# Designing a nanobody against a putative glutamine amidotransferase

Our target is a putative glutamine amidotransferase from Eubacteriales.

Target sequence: MKPRVLLSCSPNGAVNYENAILCAGGTPVSICFPSVVEEYDGLLLCGGGDIAPSCFHQENRGSKEINALRDESELALISAFLSKNKPIMGICRGHQVLNVSLGGSLIQDISPELHLFHTVEEWEAGDKIHPIRTLSGSLPARLLGPVCAVNSSHHQAVDAIGRGLNATAWSESGLVEALEHENLPVFSFQFHPERISYYRRRPDACDCASIFEHFIALCGGG

Starting nanobody, numbered sequentially like the target: QVQLQESGGGLVEAGGSLRLSCLGSGLFLYTSKVGWFRQAPGKEREFVASIDESGRTTNYADSVKGRFTISRDNAKNTVYLQMSSLKPEDTAVYYCAGKDGSEPPVWGQGTQVTVSS

Predicted structure:
Amino acid sequence: MKPRVLLSCSPNGAVNYENAILCAGGTPVSICFPSVVEEYDGLLLCGGGDIAPSCFHQENRGSKEINALRDESELALISAFLSKNKPIMGICRGHQVLNVSLGGSLIQDISPELHLFHTVEEWEAGDKIHPIRTLSGSLPARLLGPVCAVNSSHHQAVDAIGRGLNATAWSESGLVEALEHENLPVFSFQFHPERISYYRRRPDACDCASIFEHFIALCGGG
Amino acid sequence: QVQLQESGGGLVEAGGSLRLSCLGSGLFLYTSKVGWFRQAPGKEREFVASIDESGRTTNYADSVKGRFTISRDNAKNTVYLQMSSLKPEDTAVYYCAGKDGSEPPVWGQGTQVTVSS
Repeated sequence: MKPRVLLSCSPNGAVNYENAILCAGGTPVSICFPSVVEEYDGLLLCGGGDIAPSCFHQENRGSKEINALRDESELALISAFLSKNKPIMGICRGHQVLNVSLGGSLIQDISPELHLFHTVEEWEAGDKIHPIRTLSGSLPARLLGPVCAVNSSHHQAVDAIGRGLNATAWSESGLVEALEHENLPVFSFQFHPERISYYRRRPDACDCASIFEHFIALCGGG
Repeated sequence: QVQLQESGGGLVEAGGSLRLSCLGSGLFLYTSKVGWFRQAPGKEREFVASIDESGRTTNYADSVKGRFTISRDNAKNTVYLQMSSLKPEDTAVYYCAGKDGSEPPVWGQGTQVTVSS
């Protein structure tokens, strides 16, 4: 029986995440602002707008497109899945909200010179491409190798790292590109593997299909 | 499937007014920043106006400031573009787009606005 994966996503971006989960052998269930719902084998936290800075005890210093309902929903979902030791993967916003849920913080707007490498114009769809380096022996090192090219479409980044999480990949400027929990099947990426895997593969970035296949294996009890 | 559907376009004389509507279908616009864009024949698509999720922050292209007003009615899942003092150079296909953070925008199919001199 295929693992059932809850996708917490915005209505504007579910298709790429759904297709990646389908291709990896799971059953995606996409819900905007889900309440706590049982009977899923794993949680995928999708991309979207910025988390309210009050969630990490800061005044707003550059966060935008905030939706408090989504923040509240996703914080509750993370707590529920953590309590049941179920797999969680976070992508872009999902990487950031996972960090915040465990007591971490965010850089609310990366420095202007870094926008050239990481930030996409507001209404354009093209991702930037840049290298990352991975920590030897980590999940991203095993799945992607010590160095690879990934995509980027973000203006915020992880700052203080949440409880139980370790940084396992970085951009050239040192922005955190991957987090991995020390004990639980919980990990996240700042980049968008759903846009560089399977039918979305591109020659200028690494193939990230293995990320989804690893996640689905975890959801299947493996 | 998430879709946006524009309506309200048509033929209007210079100096006239039109109201365009952007309706979300399977998309809850209250979670999205919404923009209006236009594309005239032989030109690139250009930004016209945008409104944030709450309706409190709006932006306008210089060419339309004071003549166009963007608004939203989240209960009806609709965003409006009220166009007044229309000029022949406003002739274009008008598109709405919805966006949530770093996710790619979702675009409507467009509605034609033609302003006769």

Every structure and every effect on binding that we discuss is computed, not measured.

## 1. p.Glu103Trp

We begin in CDR3 with p.Glu103Trp, and predicted affinity falls. In the starting design, our reference for now, Glu103 forms a salt bridge with the target's Arg195 and hydrogen bonds to its Tyr17 and the backbone of Gly47 and Gly48. Tryptophan is bulky and uncharged, so it probably cannot fill that role. The model cannot place this candidate reliably.

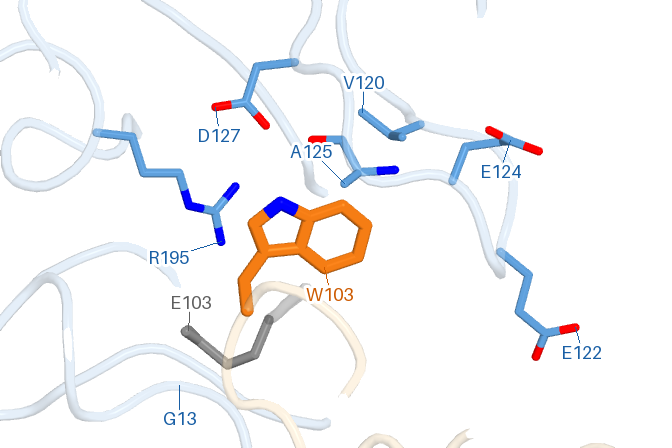
Here p.Glu103Trp is overlaid on the reference pose near target Gly13 and Arg195, with the old side chain gray, the new one orange and target residues blue. In every panel, a dashed line is a polar contact in that particular model; only those that persist from model to model count as bonds in the text.

## 2. p.Leu27Ile/p.Lys99Asn/p.Asp100Tyr

Our next candidate, p.Leu27Ile/p.Lys99Asn/p.Asp100Tyr, ranks far lower. Leu27 in CDR1 only grazes the target. In CDR3, however, Lys99 lies against the target's Glu122 and Trp123, while Asp100 hydrogen bonds to its Ser10 and pairs with Arg70. Removing both charges is a plausible cause, but the new pose is uncertain and we cannot separate the mutations.

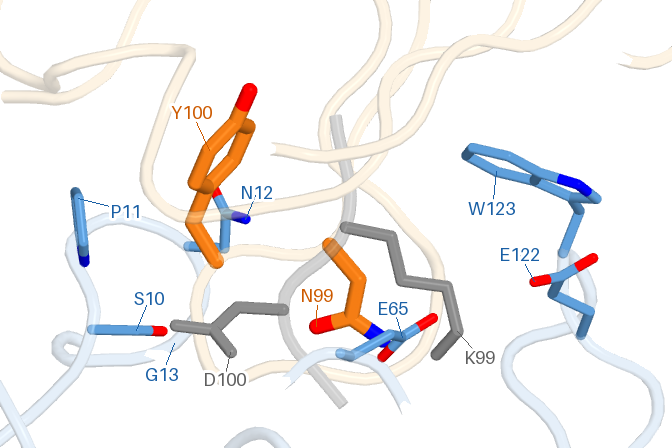
Mutations p.Lys99Asn/p.Asp100Tyr are overlaid on the reference pose beside target Ser10, Glu122 and Trp123.

## 3. p.Glu53Arg/p.Ser102Asp

With p.Glu53Arg/p.Ser102Asp, predicted affinity rises. In CDR2, Glu53 sits at the fringe of the target's Glu65, acid near acid. Arginine removes that possible repulsion, hydrogen bonds to the backbone of target Ile66 and rests against Asn67. In CDR3, Asp102 keeps serine's backbone bonds to target Gly48 and Arg195, adds one to Ser153 and touches Cys92. Either mutation could be responsible, and we carry both into the new reference.

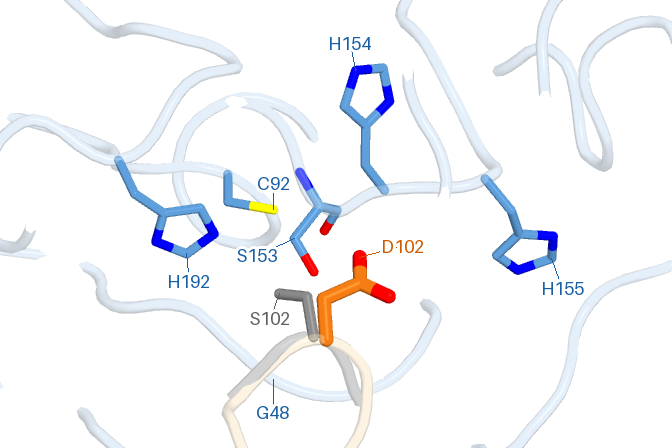
We see p.Ser102Asp among target Gly48, Cys92 and Ser153.

## 4. p.Phe28Leu/p.Lys33Asn/p.Gly98Asn

The combination p.Phe28Leu/p.Lys33Asn/p.Gly98Asn is computed to be strongly unfavorable. In CDR1, Leu28 replaces phenylalanine's contact with target Asn12 by a backbone hydrogen bond. Asn33 still touches target Trp123, but offers Glu122 only a hydrogen bond where lysine makes a salt bridge. Asn98 in CDR3 remains marginal to the interface. The lost charge pair may matter, though contacts from the binder's Val2, Thr31 and Asp100 also disappear.

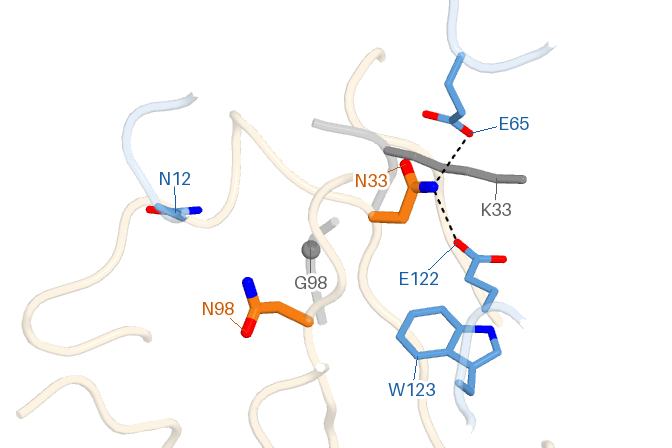
Mutations p.Lys33Asn/p.Gly98Asn appear with target Asn12, Glu122 and Trp123.

## 5. p.Phe28Leu/p.Ser50Arg

Now take p.Phe28Leu/p.Ser50Arg, which ranks lower. Binder position 28 shifts its contact from target Asn12 to Pro11. In CDR2, where serine hardly reaches the target, Arg50 leans on Trp123 and forms a salt bridge with Glu122. But the binder's Lys99 stops resting against that same glutamate, and its Asp100 loses a bond to the backbone of target Gly49. A new salt bridge may simply displace existing contacts, although leucine could also be the cost.

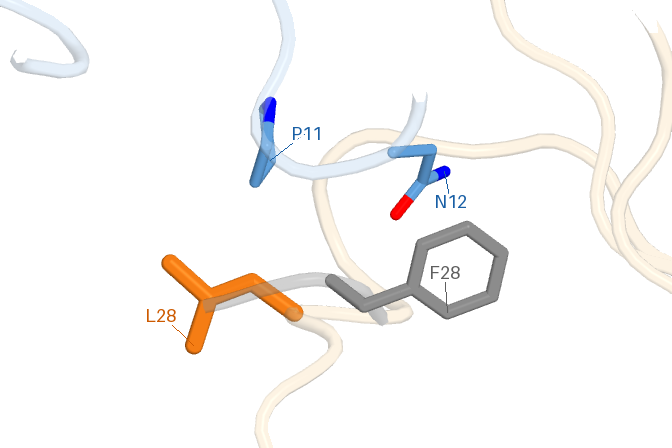
This view shows p.Phe28Leu beside target Pro11 and Asn12.

## 6. p.Tyr30Asp/p.Asp102Ile

The pair p.Tyr30Asp/p.Asp102Ile is expected to hurt badly. In the reference, Tyr30 of CDR1 rests against target Phe33, a hydrophobic contact that aspartate is poorly equipped to make. Isoleucine brings a branched, nonpolar side chain to binder position 102, where the backbone bonds to target Gly48, Ser153 and Arg195. Either could be disruptive, and no dependable pose emerges to tell us which.

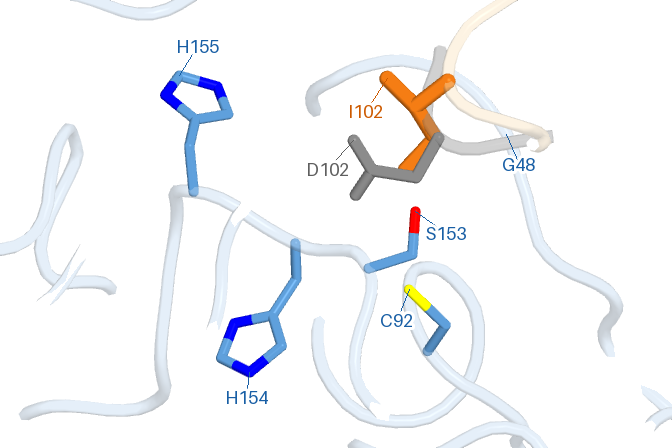
Here p.Asp102Ile is drawn with target Gly48, Cys92 and Ser153.

## 7. p.Phe28Leu/p.Asp100His/p.Gly101His

Predicted affinity falls steeply with p.Phe28Leu/p.Asp100His/p.Gly101His. Besides removing the ring that touches target Asn12, this candidate gives up the negative charge that pairs binder Asp100 with target Arg70. It also adds bulk at binder Gly101, whose backbone bonds to target Glu65. Adjacent histidines may crowd this part of CDR3, but the structure is too uncertain to confirm that.

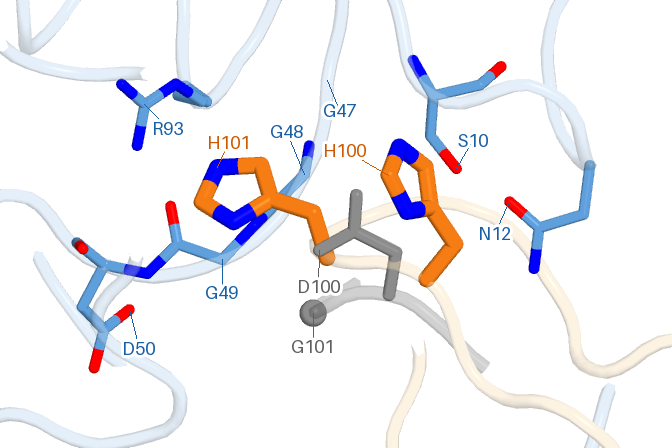
Mutations p.Asp100His/p.Gly101His are superimposed on the reference pose near target Ser10, Gly48 and Gly49.

## 8. p.Gly98Tyr

On its own, p.Gly98Tyr is computed to be unfavorable. Glycine here only brushes target Asn12 and Trp123, whereas tyrosine lies against Asn12 and hydrogen bonds to it. The binder's Phe28 and Thr31 also gain bonds to that asparagine. Meanwhile, binder Val2, Thr31 and Asp100 lose close contact with target Asn12, Phe33 and Ser10, respectively. We can infer that the rearrangement costs more than the added bonds return.

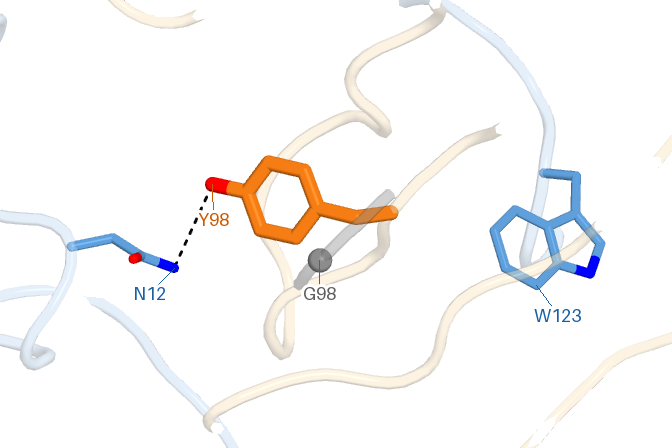
We see p.Gly98Tyr with target Asn12 and Trp123.

## 9. p.Arg53Lys/p.Ala97Ser/p.Glu103Asp

Each mutation in p.Arg53Lys/p.Ala97Ser/p.Glu103Asp is chemically conservative, yet the candidate ranks far lower. Lysine lacks the guanidinium group of Arg53, the residue that reaches target Ile66. Serine adds polarity where Ala97 of CDR3 meets target Trp123. Aspartate keeps Glu103's charge but may be too short for target Tyr17 and Arg195. Without a trustworthy pose, these remain possibilities.

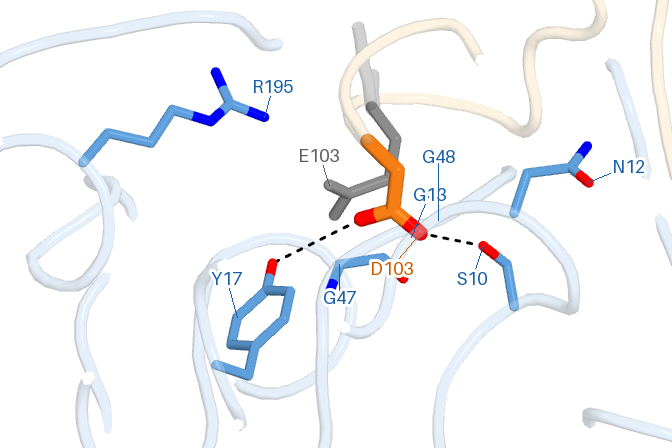
This view places p.Glu103Asp among target Tyr17, Gly47 and Arg195.

## 10. p.Val106Arg

At the end of CDR3, p.Val106Arg is expected to hurt. Valine sits against target Asn12, while arginine hydrogen bonds to its backbone. The binder's Phe28, Thr31 and Asp100 gain bonds to Asn12 too, but we lose the same close contacts as in candidate 8. Again, gathering hydrogen bonds around this asparagine seems a poor exchange for a snug fit.

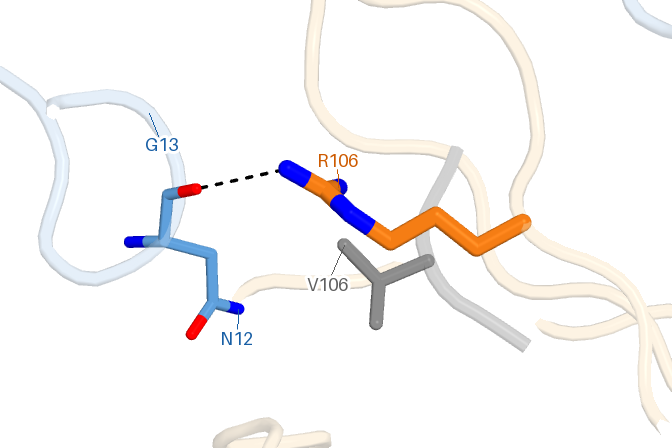
Here p.Val106Arg appears beside target Asn12 and Gly13.

## 11. p.Gly98Pro/p.Asp102Ser

For p.Gly98Pro/p.Asp102Ser, predicted affinity falls a long way. Serine restores the starting residue at binder position 102, beside target Gly48 and Ser153. Proline replaces a glycine that scarcely contacts the target, but it restricts the backbone and could reshape CDR3. That makes proline the likelier suspect, though this pair does not isolate it and the model finds no convincing placement.

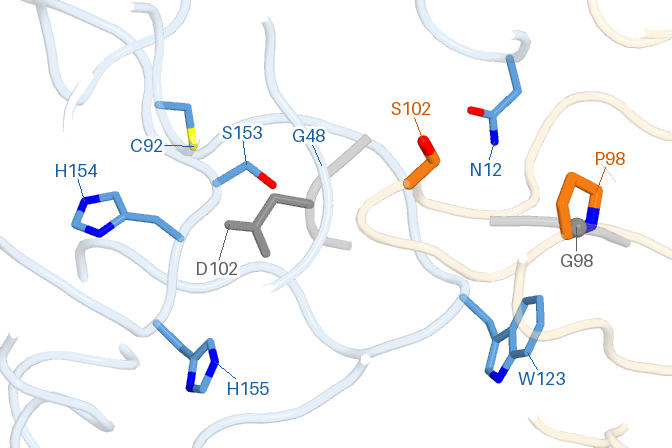
Mutations p.Gly98Pro/p.Asp102Ser are laid over the reference pose with target Asn12, Trp123 and Ser153.

## 12. p.Val34Asn/p.Asp100Tyr/p.Gly101Tyr

The candidate p.Val34Asn/p.Asp100Tyr/p.Gly101Tyr ranks much lower. Val34 in CDR1 has only a glancing contact with target Trp123. The tyrosines replace residues that engage target Ser10, Arg70 and Glu65. As in candidate 7, we have rings at binder positions 100 and 101 and an unreliable pose. The pattern suggests a need for a compact, acidic segment, although neither position is tested alone.

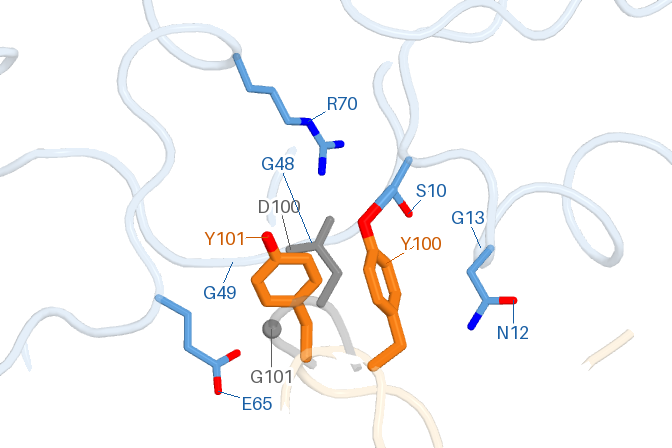
We see p.Asp100Tyr/p.Gly101Tyr near target Ser10, Glu65 and Arg70.

## 13. p.Val34Leu/p.Pro104Ser

Next, p.Val34Leu/p.Pro104Ser is computed to be very unfavorable. Leucine enlarges a binder residue that hardly meets the target. Serine removes the CDR3 proline that lies against target Arg195 and may hold the neighboring binder Glu103 in position. A looser loop is one explanation and crowding within the nanobody is another, but the binding geometry is left unresolved.

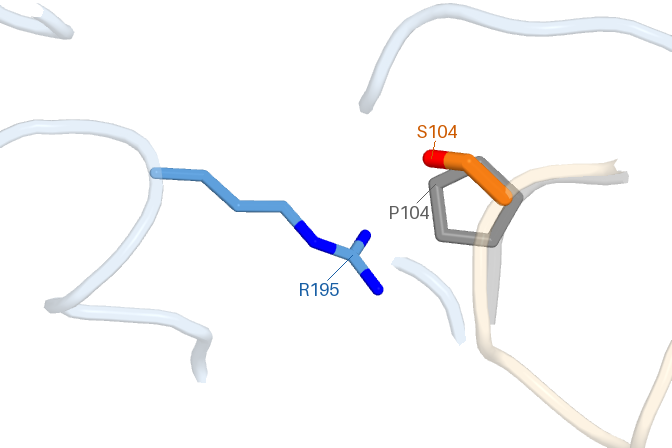
This close-up shows p.Pro104Ser and target Arg195.

## 14. p.Val34Thr

The single mutation p.Val34Thr is expected to help. Threonine has much the same shape as valine and likewise only skims target Trp123, so its own contacts do not explain the result. Elsewhere, binder Leu27 meets target Cys32, binder Ser32 meets target Glu65, and the binder's Gly98 backbone bonds to target Asn12. Binder Thr31 and Asp100 give up some contacts. The loops may be settling differently, and this becomes our reference.

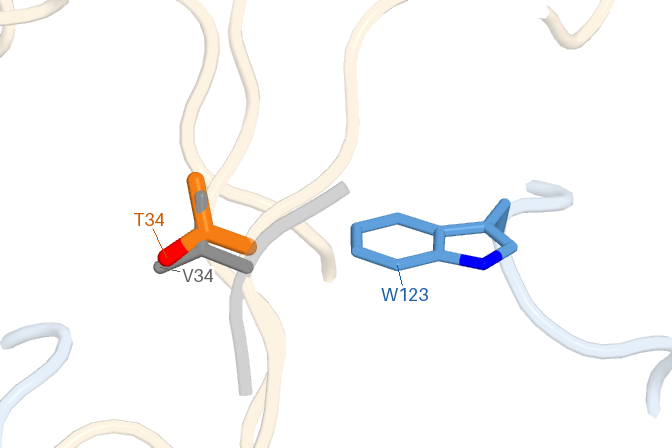
Here p.Val34Thr is shown with target Trp123.

## 15. p.Tyr30Met/p.Pro105Arg

With p.Tyr30Met/p.Pro105Arg, predicted affinity falls sharply. In the reference, binder Tyr30 lies against target Phe33, and Pro105 of CDR3 against target Trp123. Both rings give way to flexible side chains, which may fit these aromatic surfaces less well. The modelled complex is too doubtful for us to apportion the loss.

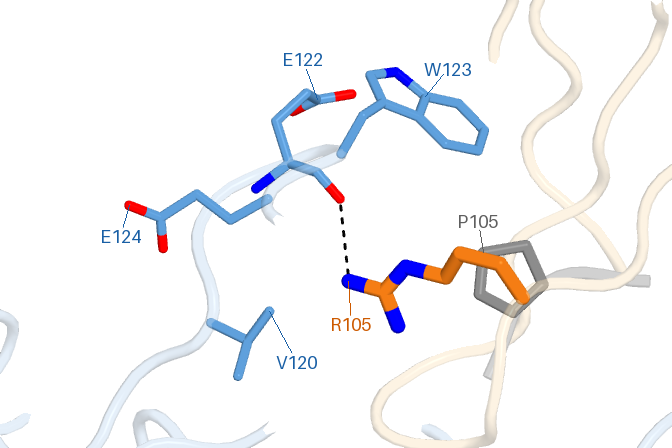
We see p.Pro105Arg near target Glu122 and Trp123.

## 16. p.Asp102Ser

Now p.Asp102Ser comes alone, and it ranks higher. Serine gives up aspartate's contacts with target Gly48 and Cys92, keeps those with Ser153 and Arg195, and hydrogen bonds to His192. A neutral polar group may suit this site better than a charge. Although the background has changed, this points toward Pro98 as the problem in candidate 11, and Arg53 as the benefit in candidate 3. Ser102 joins the reference.

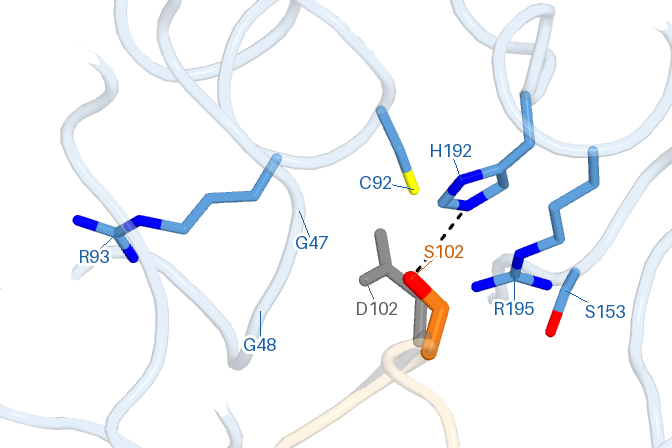
This view shows p.Asp102Ser among target Ser153, His192 and Arg195.

## 17. p.Tyr30Phe/p.Ser32Tyr/p.Pro104Ala

The set p.Tyr30Phe/p.Ser32Tyr/p.Pro104Ala is expected to hurt considerably. Phenylalanine keeps the ring with which Tyr30 meets target Phe33 and Leu69, dropping only the hydroxyl. Tyrosine adds bulk where Ser32 of CDR1 hydrogen bonds to target Glu65. Alanine relaxes binder position 104, whose backbone now bonds to target Asn12. Crowding or added flexibility could explain the result, but we have no secure pose to inspect.

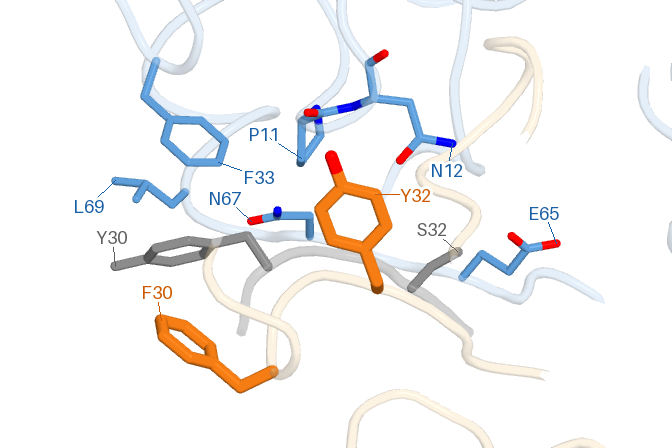
Mutations p.Tyr30Phe/p.Ser32Tyr are overlaid on the reference pose beside target Phe33, Glu65 and Leu69.

## 18. p.Thr31Leu/p.Lys99Arg/p.Ser102His

With p.Thr31Leu/p.Lys99Arg/p.Ser102His, predicted affinity rises. Leu31 in CDR1, like threonine, only grazes target Pro11 and Asn12. Arg99 keeps lysine's contacts with target Glu122 and Trp123 and adds a salt bridge to Glu65, which binder Lys33 stops touching. His102 exchanges serine's bond to target His192 for one to Ser153, and rests against His154. The CDR3 changes offer the clearest explanation, but none is isolated. We keep all three.

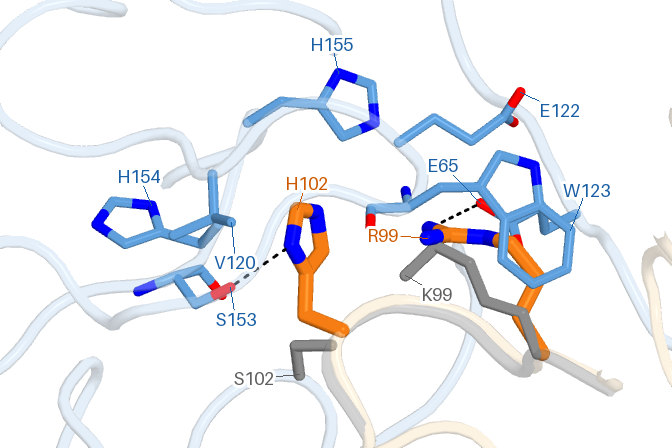
Mutations p.Lys99Arg/p.Ser102His appear with target Glu65, Trp123, Ser153 and His154.

## What the target wants

Candidate 18 is our best design. It carries p.Thr31Leu/p.Val34Thr/p.Glu53Arg/p.Lys99Arg/p.Ser102His, ranks far higher than the start and has a confidently predicted interface.

Final sequence: QVQLQESGGGLVEAGGSLRLSCLGSGLFLYLSKTGWFRQAPGKEREFVASIDRSGRTTNYADSVKGRFTISRDNAKNTVYLQMSSLKPEDTAVYYCAGRDGHEPPVWGQGTQVTVSS

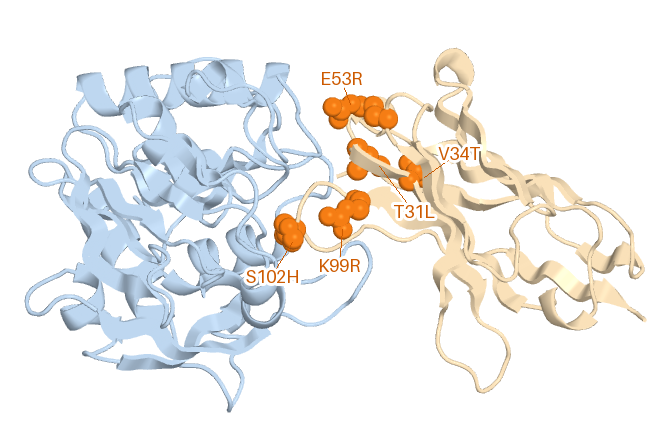
The whole final complex has the target in pale blue, the binder in pale orange and side chains that differ from the start as orange spheres.

The predictions favor an interface led by CDR3, with charges matched to the target. Binder Glu103 supplies a long acid for target Arg195 and Tyr17, and Asp100 a short one for Arg70 and Ser10. Binder Gly101 stays small, its backbone bonded to target Glu65. Binder position 102 appears to suit a polar residue that can be neutral, serine or histidine, beside target Ser153.

Across the target's acidic patch, they favor basic side chains: binder Lys33 at Glu122 and Arg99 at Glu65. Nearby, binder Arg53 reaches the backbone of target Ile66. Nonpolar contacts complete the fit, with binder Phe37, Phe47 and Ala97 around target Trp123, and binder Tyr30 against target Phe33 and Leu69. Threonine is preferred to valine at binder position 34, probably for indirect reasons.

The clearest things to avoid, according to the single mutations, are tryptophan at binder position 103, tyrosine at 98 and arginine at 106. With less certainty, since these come only in combinations, the predictions also discourage rings at 100 and 101, replacing Tyr30 and removing the prolines at 104 and 105. Extra hydrogen bonds to target Asn12 appear to be worth little when they displace the contacts around it.